# A helical minibinder against a phage tail protein

The site on this phage tail protein posed a problem of mixed chemistry. Aromatic rings and a methionine offered nonpolar surface, but they lay among hydroxyl groups, amides and charges of both signs, spread over strands, a helix and loops. A binder had to cover the nonpolar parts without depriving their polar neighbours of partners.

Target sequence: MGIARYEETQVYTLGFTTSAYGDTVTTKTLKFESKAEIKEVKNDLRITDKYRVYTGLINFVFNFTPYTRDMYDNQNLYSIVWRNHDWRIDSAIESNDRMKVTFLCYHNDPSTQV

Starting design: SKEAEVMKEVEKRMGKVYLKMREEKNEDLIFHRLMDVFSDVIKEYYSSEEIKEFRKKGFSDEKFYEIAKEIYERLKKKYN

Structure prediction before any mutation:
């Protein structure tokens, strides 16, 4: 195993409102900043059609804190900003000693290719 | 004791982070960084098996939070 890759991330909470006409308005508020270990997702996670539509897929590993615990419990209310993409949480796994939490995250930023 | 060494290192590293962040107004940003340091030191001193034993003995997440909050309050007093 090589040296673990750690990079700064910003974690935002998401607010959702619905206009009278049914439009969803999303706001985001910086909640905390943290180093996260960046792990590439292996190809075998691309078996389902769900993952085929995403332009990026990354595992972010954080220390388990009150803040990442809240992320684990409320995955749909958070996004992780890293490398100018808003990463959304698909799923999360706690380590056996509950000292780390891993978020499988995706983004759907439009490709510049057609 | 090992626990005393751990807590000395925790407070030392939290102190360094706190000093770098003295001008930060968002306490959540500060406290998360302190909790992050706490977790790092615990993982450096204890194995996963030792940590699981702590949790079996009733060391809750809330106990870890309480310890960190006590240190944070002491740091605020010391440097302000």
């Amino acid at each position: 195993m090589g040296i673990a890759r750690y990079e700064e991330t910003q974690v935002y909470t998401l607010g959702f409102t619905t206009s009278a006409y049914g439009d969803t308005v999303t706001t985001k508020t910086l909640k905390f900043e943290s180093k996260a270990e960046i792990k590439e997702v292996k190809n075998d996670l691309r078996i389902t059609d769900k993952y085929r539509v995403y332009t990026g897929l990354i595992n972010f590993v954080f220390n388990f804190t009150p803040y990442t615990r809240d992320m684990y419990d409320n995955q749909n209310l958070y996004s992780i900003v890293w490398r100018n993409h808003d990463w959304r949480i698909d799923s999360a796994i706690e380590s056996n000693d509950r000292m780390k939490v891993t978020f499988l995250c995706y983004h759907n930023d439009p490709s510049t290719q057609v | 004791s090992k626990e005393a060494e751990v807590m000395k290192e925790v407070e030392k590293r939290m102190g360094k982070v706190y000093l770098k962040m003295r001008e930060e107004k968002n306490e959540d940003l500060i406290f998360h960084r302190l909790m992050d340091v706490f977790s790092d030191v615990i993982k450096e001193y204890y194995s996963s098996e030792e940590i699981k034993e702590f949790r079996k003995k009733g060391f809750s997440d809330e106990k870890f939070y309480e310890i960190a909050k006590e240190i944070y309050e002491r740091l605020k007093k010391k440097y302000n």

The 80-residue binder laid helix 2 across the target's strands and against Thr65, Pro66 and Tyr67. Helix 3 met the target's loop from Asn96 to Met99, and helix 4 reached its Arg69 and Arg98.

Every structure and outcome here came from computation, and none from an assay. Each candidate carried one mutation and was compared with the working design, the best up to that point.

## 1. p.Lys52Ile

Consider p.Lys52Ile, which was predicted to improve binding. Binder Lys52, in helix 3, had rested against target Asn96 and Asp97, and isoleucine kept the same neighbours. Lysine had formed no salt bridge with the aspartate, so a compact nonpolar group may have covered the loop at less cost than a flexible, charged one. The mutation entered the working design.

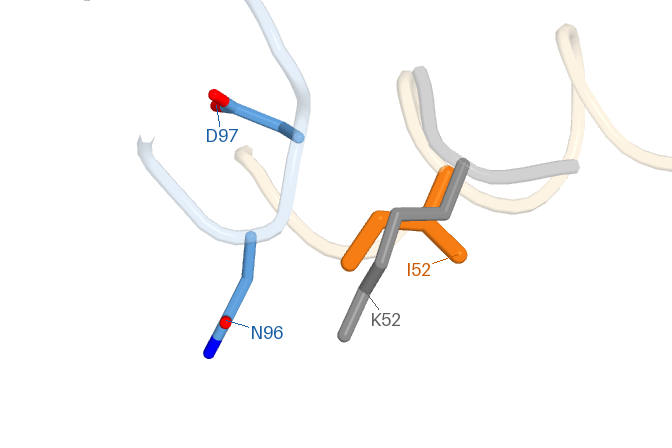
Binder p.Lys52Ile beside target Asn96 and Asp97, with the old side chain in gray, the new one in orange and target residues in blue. These views use one predicted model apiece and draw its polar contacts as dashes; only those that persist from model to model count as bonds in the text.

## 2. p.Lys43Met

Engineered into the working design, p.Lys43Met preserved predicted binding. In helix 2, Lys43 had hydrogen-bonded to target Asn63 and leaned on Met99, with its charge close to that of Lys100. Methionine lay against Met99 and Lys100, shedding both the hydrogen bond and the repulsion, perhaps an even trade. Lys43 stayed.

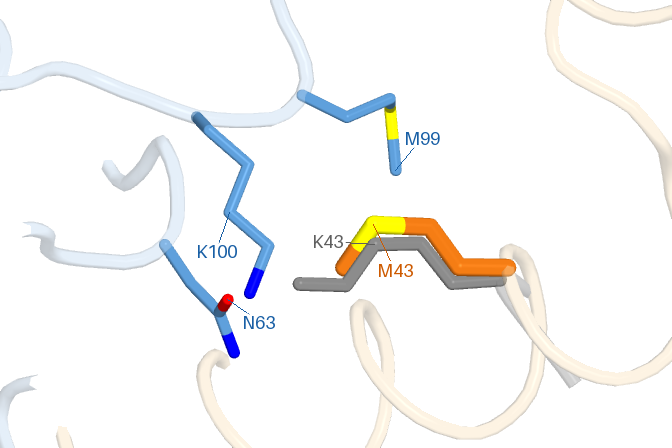
Binder p.Lys43Met with target Asn63, Met99 and Lys100.

## 3. p.Tyr65Thr

The p.Tyr65Thr mutation yielded a binder expected to grip the target about as firmly as the working design did. Binder Tyr65, in helix 4, had covered target Thr65 and Pro66, whereas the shorter threonine reached only the proline. The ring's extra coverage apparently counted for little, and the candidate was set aside.

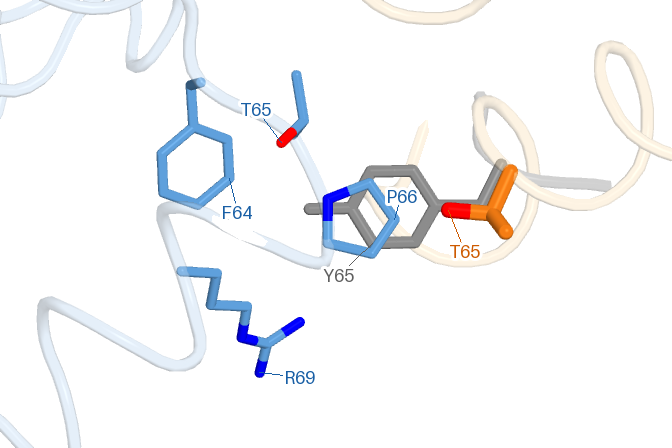
Binder p.Tyr65Thr with target Phe64, Thr65, Pro66 and Arg69.

## 4. p.Arg55Asn

With p.Arg55Asn in place, the modelled binder engaged the target less well. Arg55, in helix 3, had hydrogen-bonded to the backbone of target Asp97 and Arg98 and lain against Arg98 despite their like charges. Asparagine kept only the bond to Asp97, and binder Tyr65 lost contact with target Thr65. The short amide probably could not span the loop, so arginine was retained.

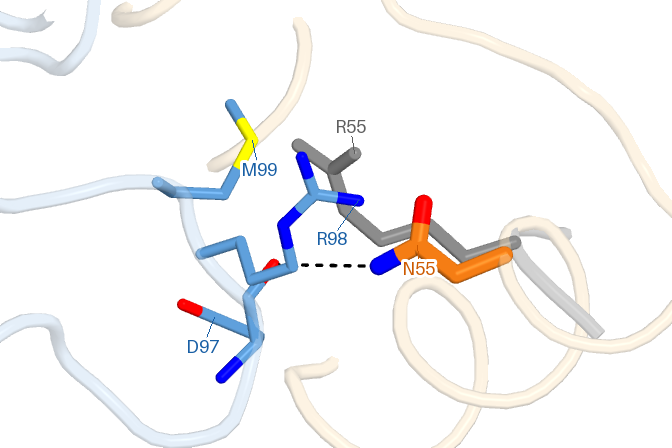
Binder p.Arg55Asn with target Asp97, Arg98 and Met99.

## 5. p.Ile52Glu

Consider p.Ile52Glu, which sharply worsened predicted binding. Isoleucine had sat against target Asn96 and Asp97, but the glutamate variant could not be placed reliably on the target. Repulsion from Asp97 and the cost of stripping water from a carboxylate were plausible causes, though there were no trustworthy contacts to check. Ile52 remained.

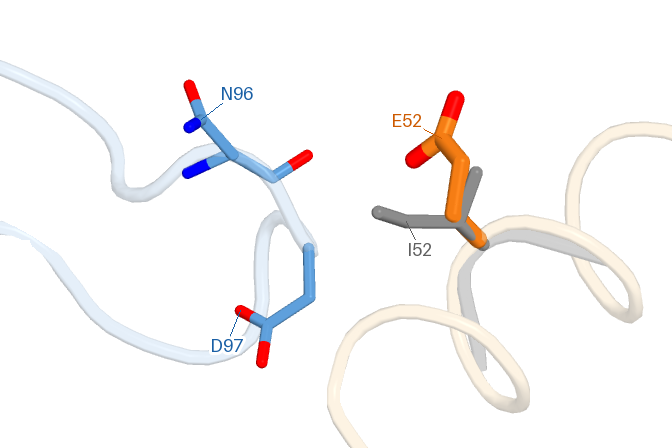
Binder p.Ile52Glu with target Asn96 and Asp97.

## 6. p.Tyr65Asn

Introduced into helix 4, p.Tyr65Asn left computed binding about the same. Like threonine before it, asparagine touched target Pro66 and gave up target Thr65. This suggested that the position could accept a small polar group in place of an aromatic ring. The working design was unchanged.

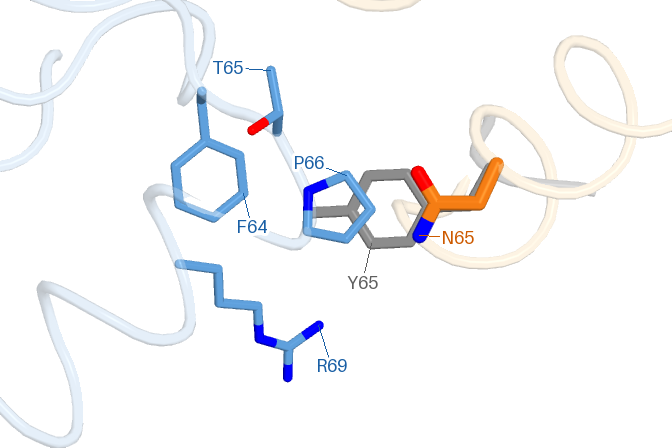
Binder p.Tyr65Asn with target Phe64, Thr65, Pro66 and Arg69.

## 7. p.His32Phe

The p.His32Phe mutation produced a binder predicted to hold the target far less firmly. Binder His32, in helix 2, had nestled among target Phe32, Ser34, Thr65 and Tyr67, hydrogen-bonding to the serine and threonine. Phenylalanine could make neither bond and instead contacted target Lys31, Phe32 and Tyr67.

Binder Asp28 also lost its salt bridge to Lys31 and its hold on Tyr67, although binder Asp61 gained contact with target Arg69. The larger, nonpolar ring seemed to fit poorly and disturb its neighbours, and it was not adopted.

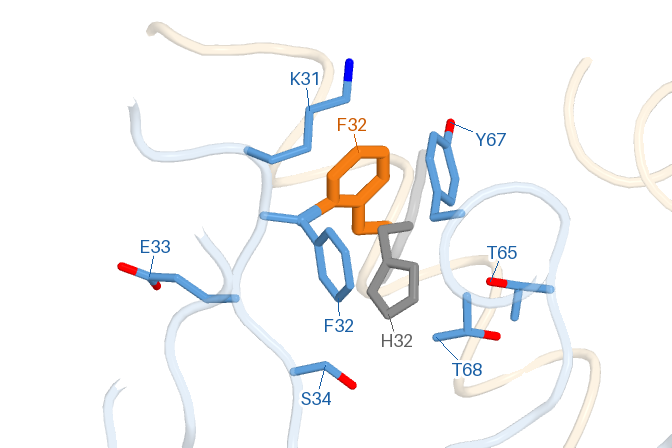
Binder p.His32Phe with target Lys31, Phe32, Glu33, Ser34, Thr65, Tyr67 and Thr68.

## 8. p.Ile42Asn

With p.Ile42Asn in place, the target was engaged better in the prediction than by the working design. Ile42, in helix 2, had pressed against target Met99, which asparagine only grazed. The contacts did not explain why giving up a nonpolar pairing should help. Asn42 was carried forward alongside Ile52.

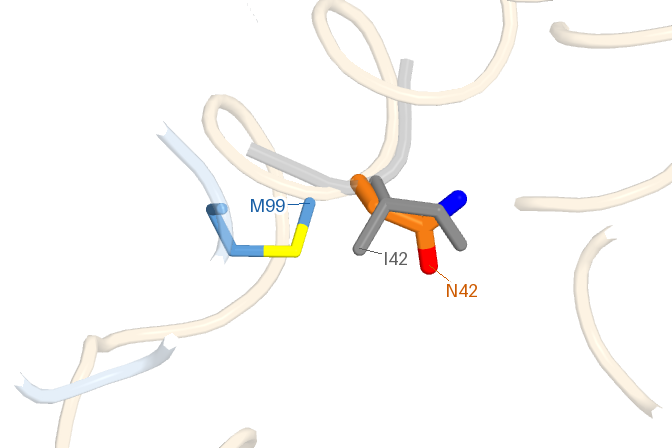
Binder p.Ile42Asn with target Met99.

## 9. p.His32Leu

Consider p.His32Leu, which was computed to weaken binding greatly. Histidine had contacted target Phe32 and Tyr67 and bonded to Ser34 and Thr65, whereas the leucine variant had no dependable bound arrangement. Like phenylalanine, leucine may have brought bulk into a confined space while offering nothing to the target's hydroxyl groups. The candidate was dropped.

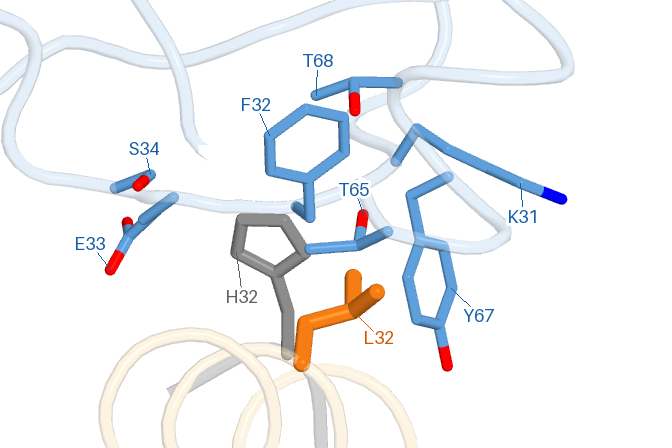
Binder p.His32Leu, laid onto the earlier design's pose, with target Lys31, Phe32, Glu33, Ser34, Thr65, Tyr67 and Thr68.

## 10. p.Arg55Lys

Built into the working design, p.Arg55Lys loosened predicted binding severely. Arginine had bonded to the backbone of target Asp97 and Arg98, but lysine scarcely reached Asp97. Binder Lys43 also lost its bond to target Asn63 and moved away from Lys100. Positive charge alone seemed insufficient: the loop probably required the reach and broad hydrogen-bonding face of the guanidinium group. Arg55 was kept.

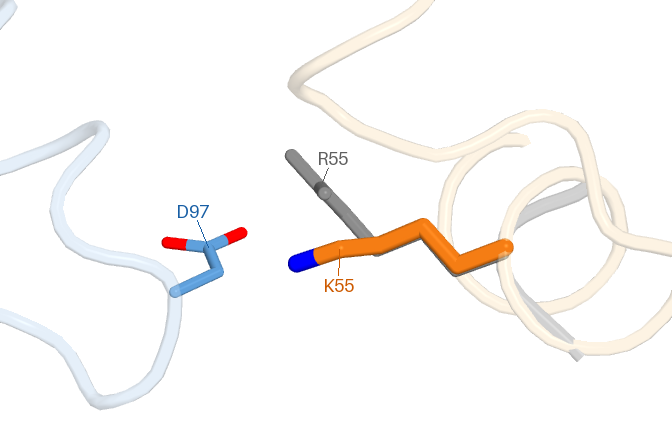
Binder p.Arg55Lys with target Asp97, the old binder laid onto the new pose.

## 11. p.Ile52Lys

The p.Ile52Lys reversion gave a binder expected to grip much less firmly than the working design. Lysine still lay against target Asn96 and Asp97, while binder His32 lost its bond to target Ser34. These small changes did not account for so large an effect. Since both charge signs had now fared worse than isoleucine, the position appeared to prefer a nonpolar group, and Ile52 stayed.

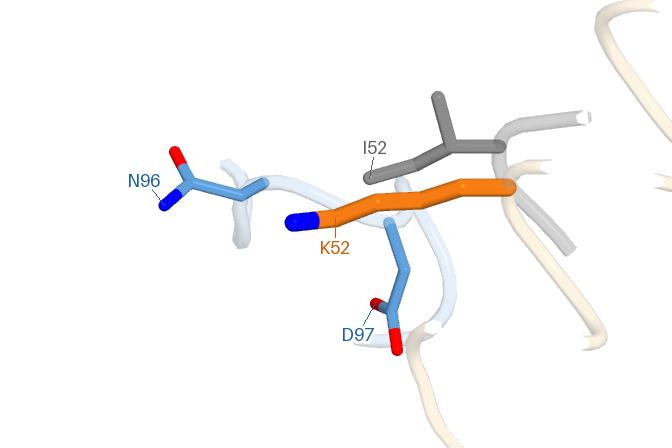
Binder p.Ile52Lys with target Asn96 and Asp97.

## 12. p.His32Ala

With p.His32Ala in place, modelled engagement of the target improved. Alanine kept contact with target Phe32 and Tyr67 but surrendered histidine's bonds to Ser34 and Thr65, and binder Asp61 lost its salt bridge to target Arg69.

Read with the phenylalanine and leucine results, this suggested that space was limiting. Histidine may have partly paid for its bulk with hydrogen bonds, whereas a methyl group fitted without needing them. Ala32 joined the working design.

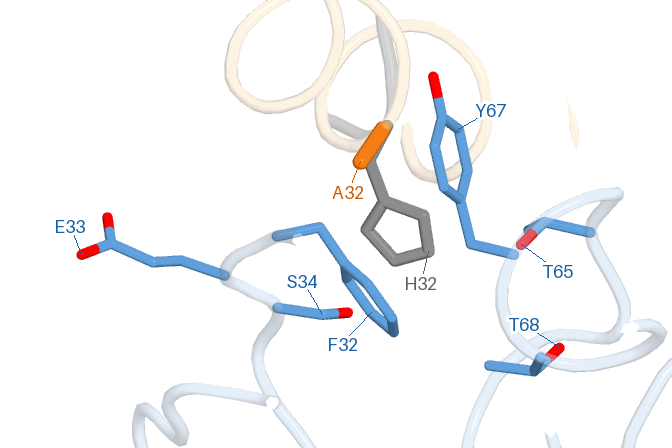
Binder p.His32Ala with target Phe32, Glu33, Ser34, Thr65, Tyr67 and Thr68.

## 13. p.Leu29Phe

Consider p.Leu29Phe, which left predicted binding essentially alone. Leu29, in helix 2, had lain on target Leu30 and Phe32, and the ring extended this contact to Lys31. Binder Asp36 gained a backbone hydrogen bond with target Asn63 and binder Ile52 touched target Asn96, but binder Asp28 lost its salt bridge to Lys31. Gains and losses may have cancelled, and leucine was retained.

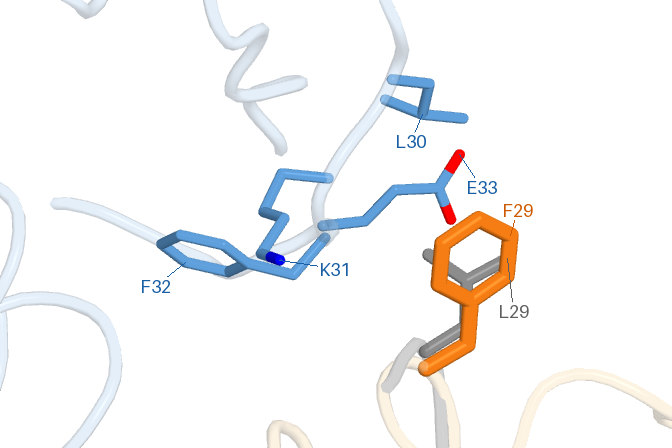
Binder p.Leu29Phe with target Leu30, Lys31, Phe32 and Glu33.

## 14. p.Asp61Tyr

Engineered into helix 4, p.Asp61Tyr maintained computed binding. Aspartate had formed a salt bridge with target Arg98. Tyrosine instead rested on target Phe64 and Thr65 and bonded to the latter's backbone, while binder Arg55 drew away from Arg98 and lost its backbone bond there. One set of interactions apparently replaced another of similar worth, and Asp61 stayed.

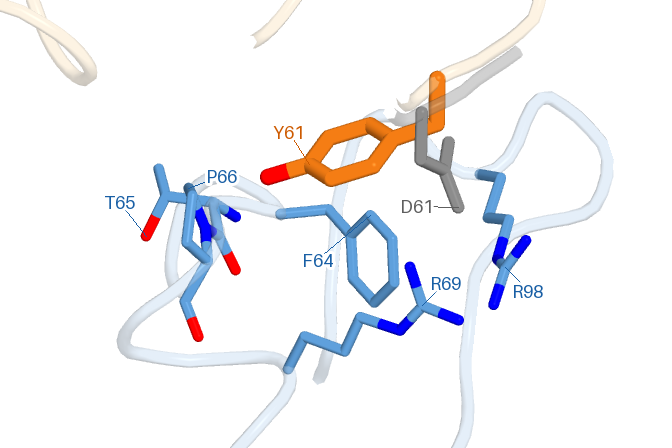
Binder p.Asp61Tyr with target Phe64, Thr65, Pro66, Arg69 and Arg98.

## 15. p.Tyr65Ala

The p.Tyr65Ala mutation yielded a binder predicted to grip about as firmly as the working design. Where tyrosine had covered target Thr65 and Pro66, alanine just brushed the proline, and binder Asp61 regained its salt bridge to target Arg69. As with threonine and asparagine, the ring seemed dispensable, but removing it offered no advantage and Tyr65 remained.

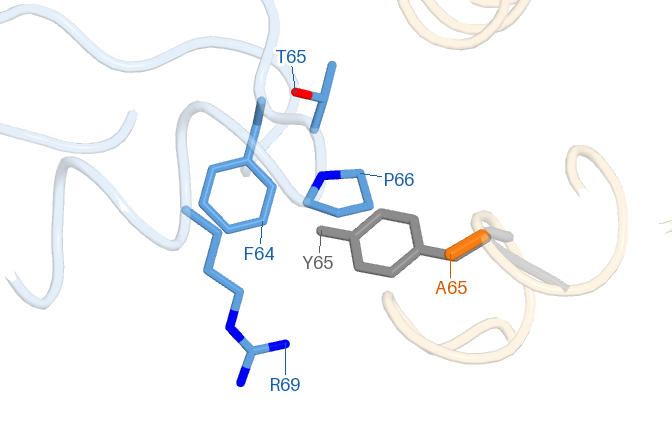
Binder p.Tyr65Ala with target Phe64, Thr65, Pro66 and Arg69.

## 16. p.Lys43Arg

With p.Lys43Arg in place, the target was engaged about equally well in the model. Arginine exchanged lysine's hydrogen bond to target Asn63 for a salt bridge to Asp97, and lay against Met99 and the like-charged Lys100. Lysine, methionine and arginine all reached Met99, so a long side chain may have sufficed whatever its tip. Lysine was kept.

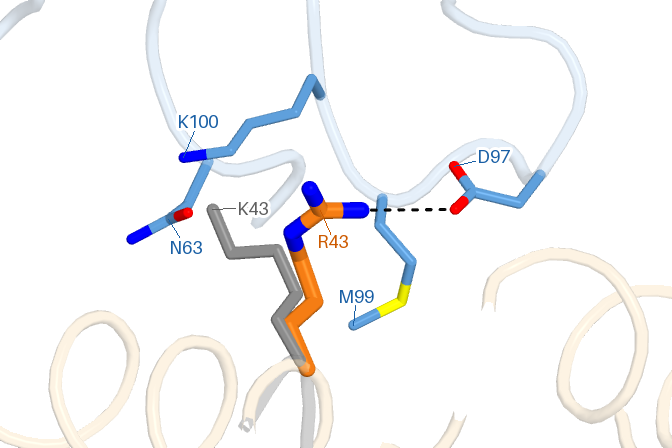
Binder p.Lys43Arg with target Asn63, Asp97, Met99 and Lys100.

## 17. p.Glu62Phe

Consider p.Glu62Phe, which worsened predicted binding. Glu62, in helix 4, had formed a salt bridge with target Arg69, whereas phenylalanine found no lasting partner. Binder Asp61 took up Arg69 and binder Lys43 settled against target Lys100, but binder Tyr65 slipped off target Thr65. The new contacts apparently did not make up for the lost ion pair, and Glu62 was retained.

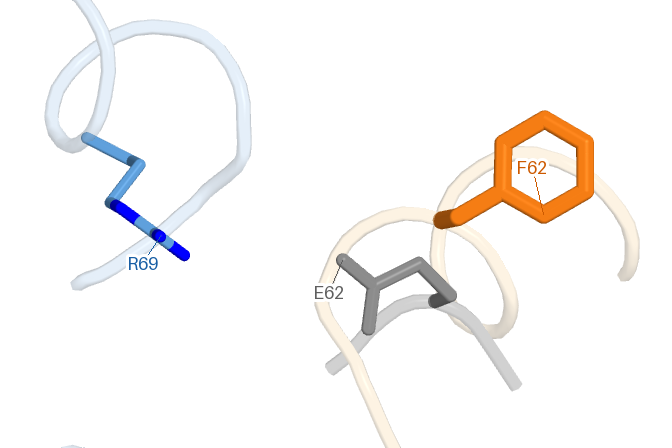
Binder p.Glu62Phe with target Arg69.

## 18. p.Ile51Asp

Placed in the working design, p.Ile51Asp loosened computed binding. Ile51, in helix 3, had lain against target Asp97 and Met99, while aspartate made no consistent contact. Binder Ser48 lost its hold on Asp97, and binder Arg55 its backbone bond to target Arg98.

Binder Met35, Arg55 and Asp61 gained contacts with target Tyr67, Met99 and Arg69, respectively, without restoring the result. A carboxylate probably suited neither the methionine nor the neighbouring acid, and Ile51 stayed.

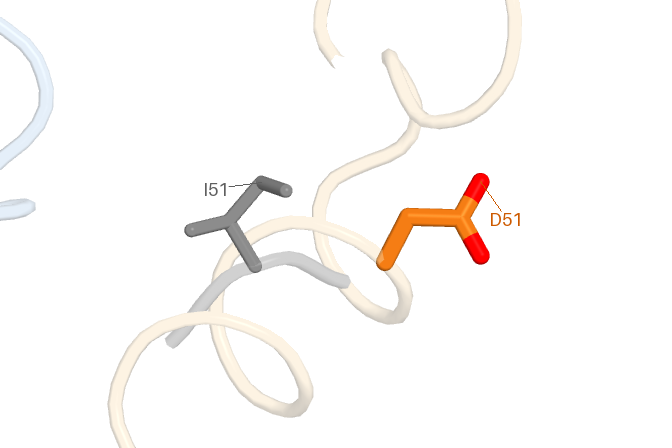
Binder p.Ile51Asp, with the old binder laid onto the new pose and no target residue close enough to be drawn.

## The final design

The best design was candidate 12, which combined p.Lys52Ile, p.Ile42Asn and p.His32Ala. It was predicted to bind far better than the starting design, through a confidently modelled interface.

Final design: SKEAEVMKEVEKRMGKVYLKMREEKNEDLIFARLMDVFSDVNKEYYSSEEIIEFRKKGFSDEKFYEIAKEIYERLKKKYN

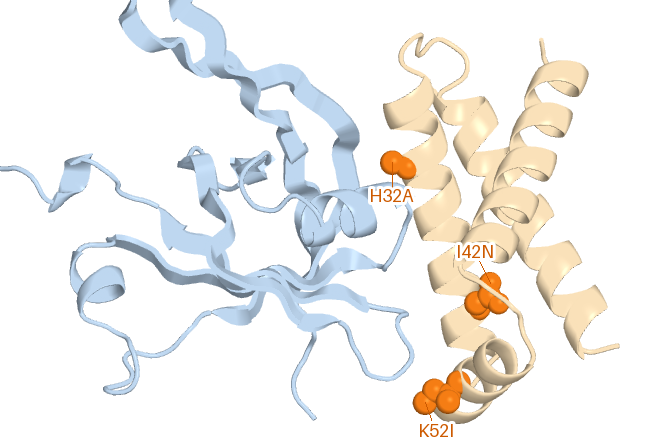
The whole final complex, with the target in pale blue, the binder in pale orange and the side chains that differ from the start as orange spheres.

## What the target wanted

At the target's Asn96 to Met99 loop, the predictions favored nonpolar isoleucine at binder positions 51 and 52, and arginine at 55 to bond to the backbone. They disfavored an acid at 51, either charge at 52, and lysine or asparagine at 55. Asparagine was preferred to isoleucine at 42, for reasons that remained unclear.

Against target Phe32 and Tyr67, they favored a small side chain at binder position 32, with alanine ahead of histidine. Facing target Arg69, they favored glutamate over phenylalanine at 62. Binder positions 29, 43, 61 and 65 tolerated every replacement tried.

Helix 2 also supplied salt bridges from Asp28 to target Lys31 and from Arg33 to target Glu8 and Glu33, and hydrogen bonds from Asp36, Ser39 and Asp40 to target Asn63, though none of these binder residues was varied. Above all, the predictions favored keeping Arg55, keeping charge off position 52 and avoiding bulky nonpolar groups at 32.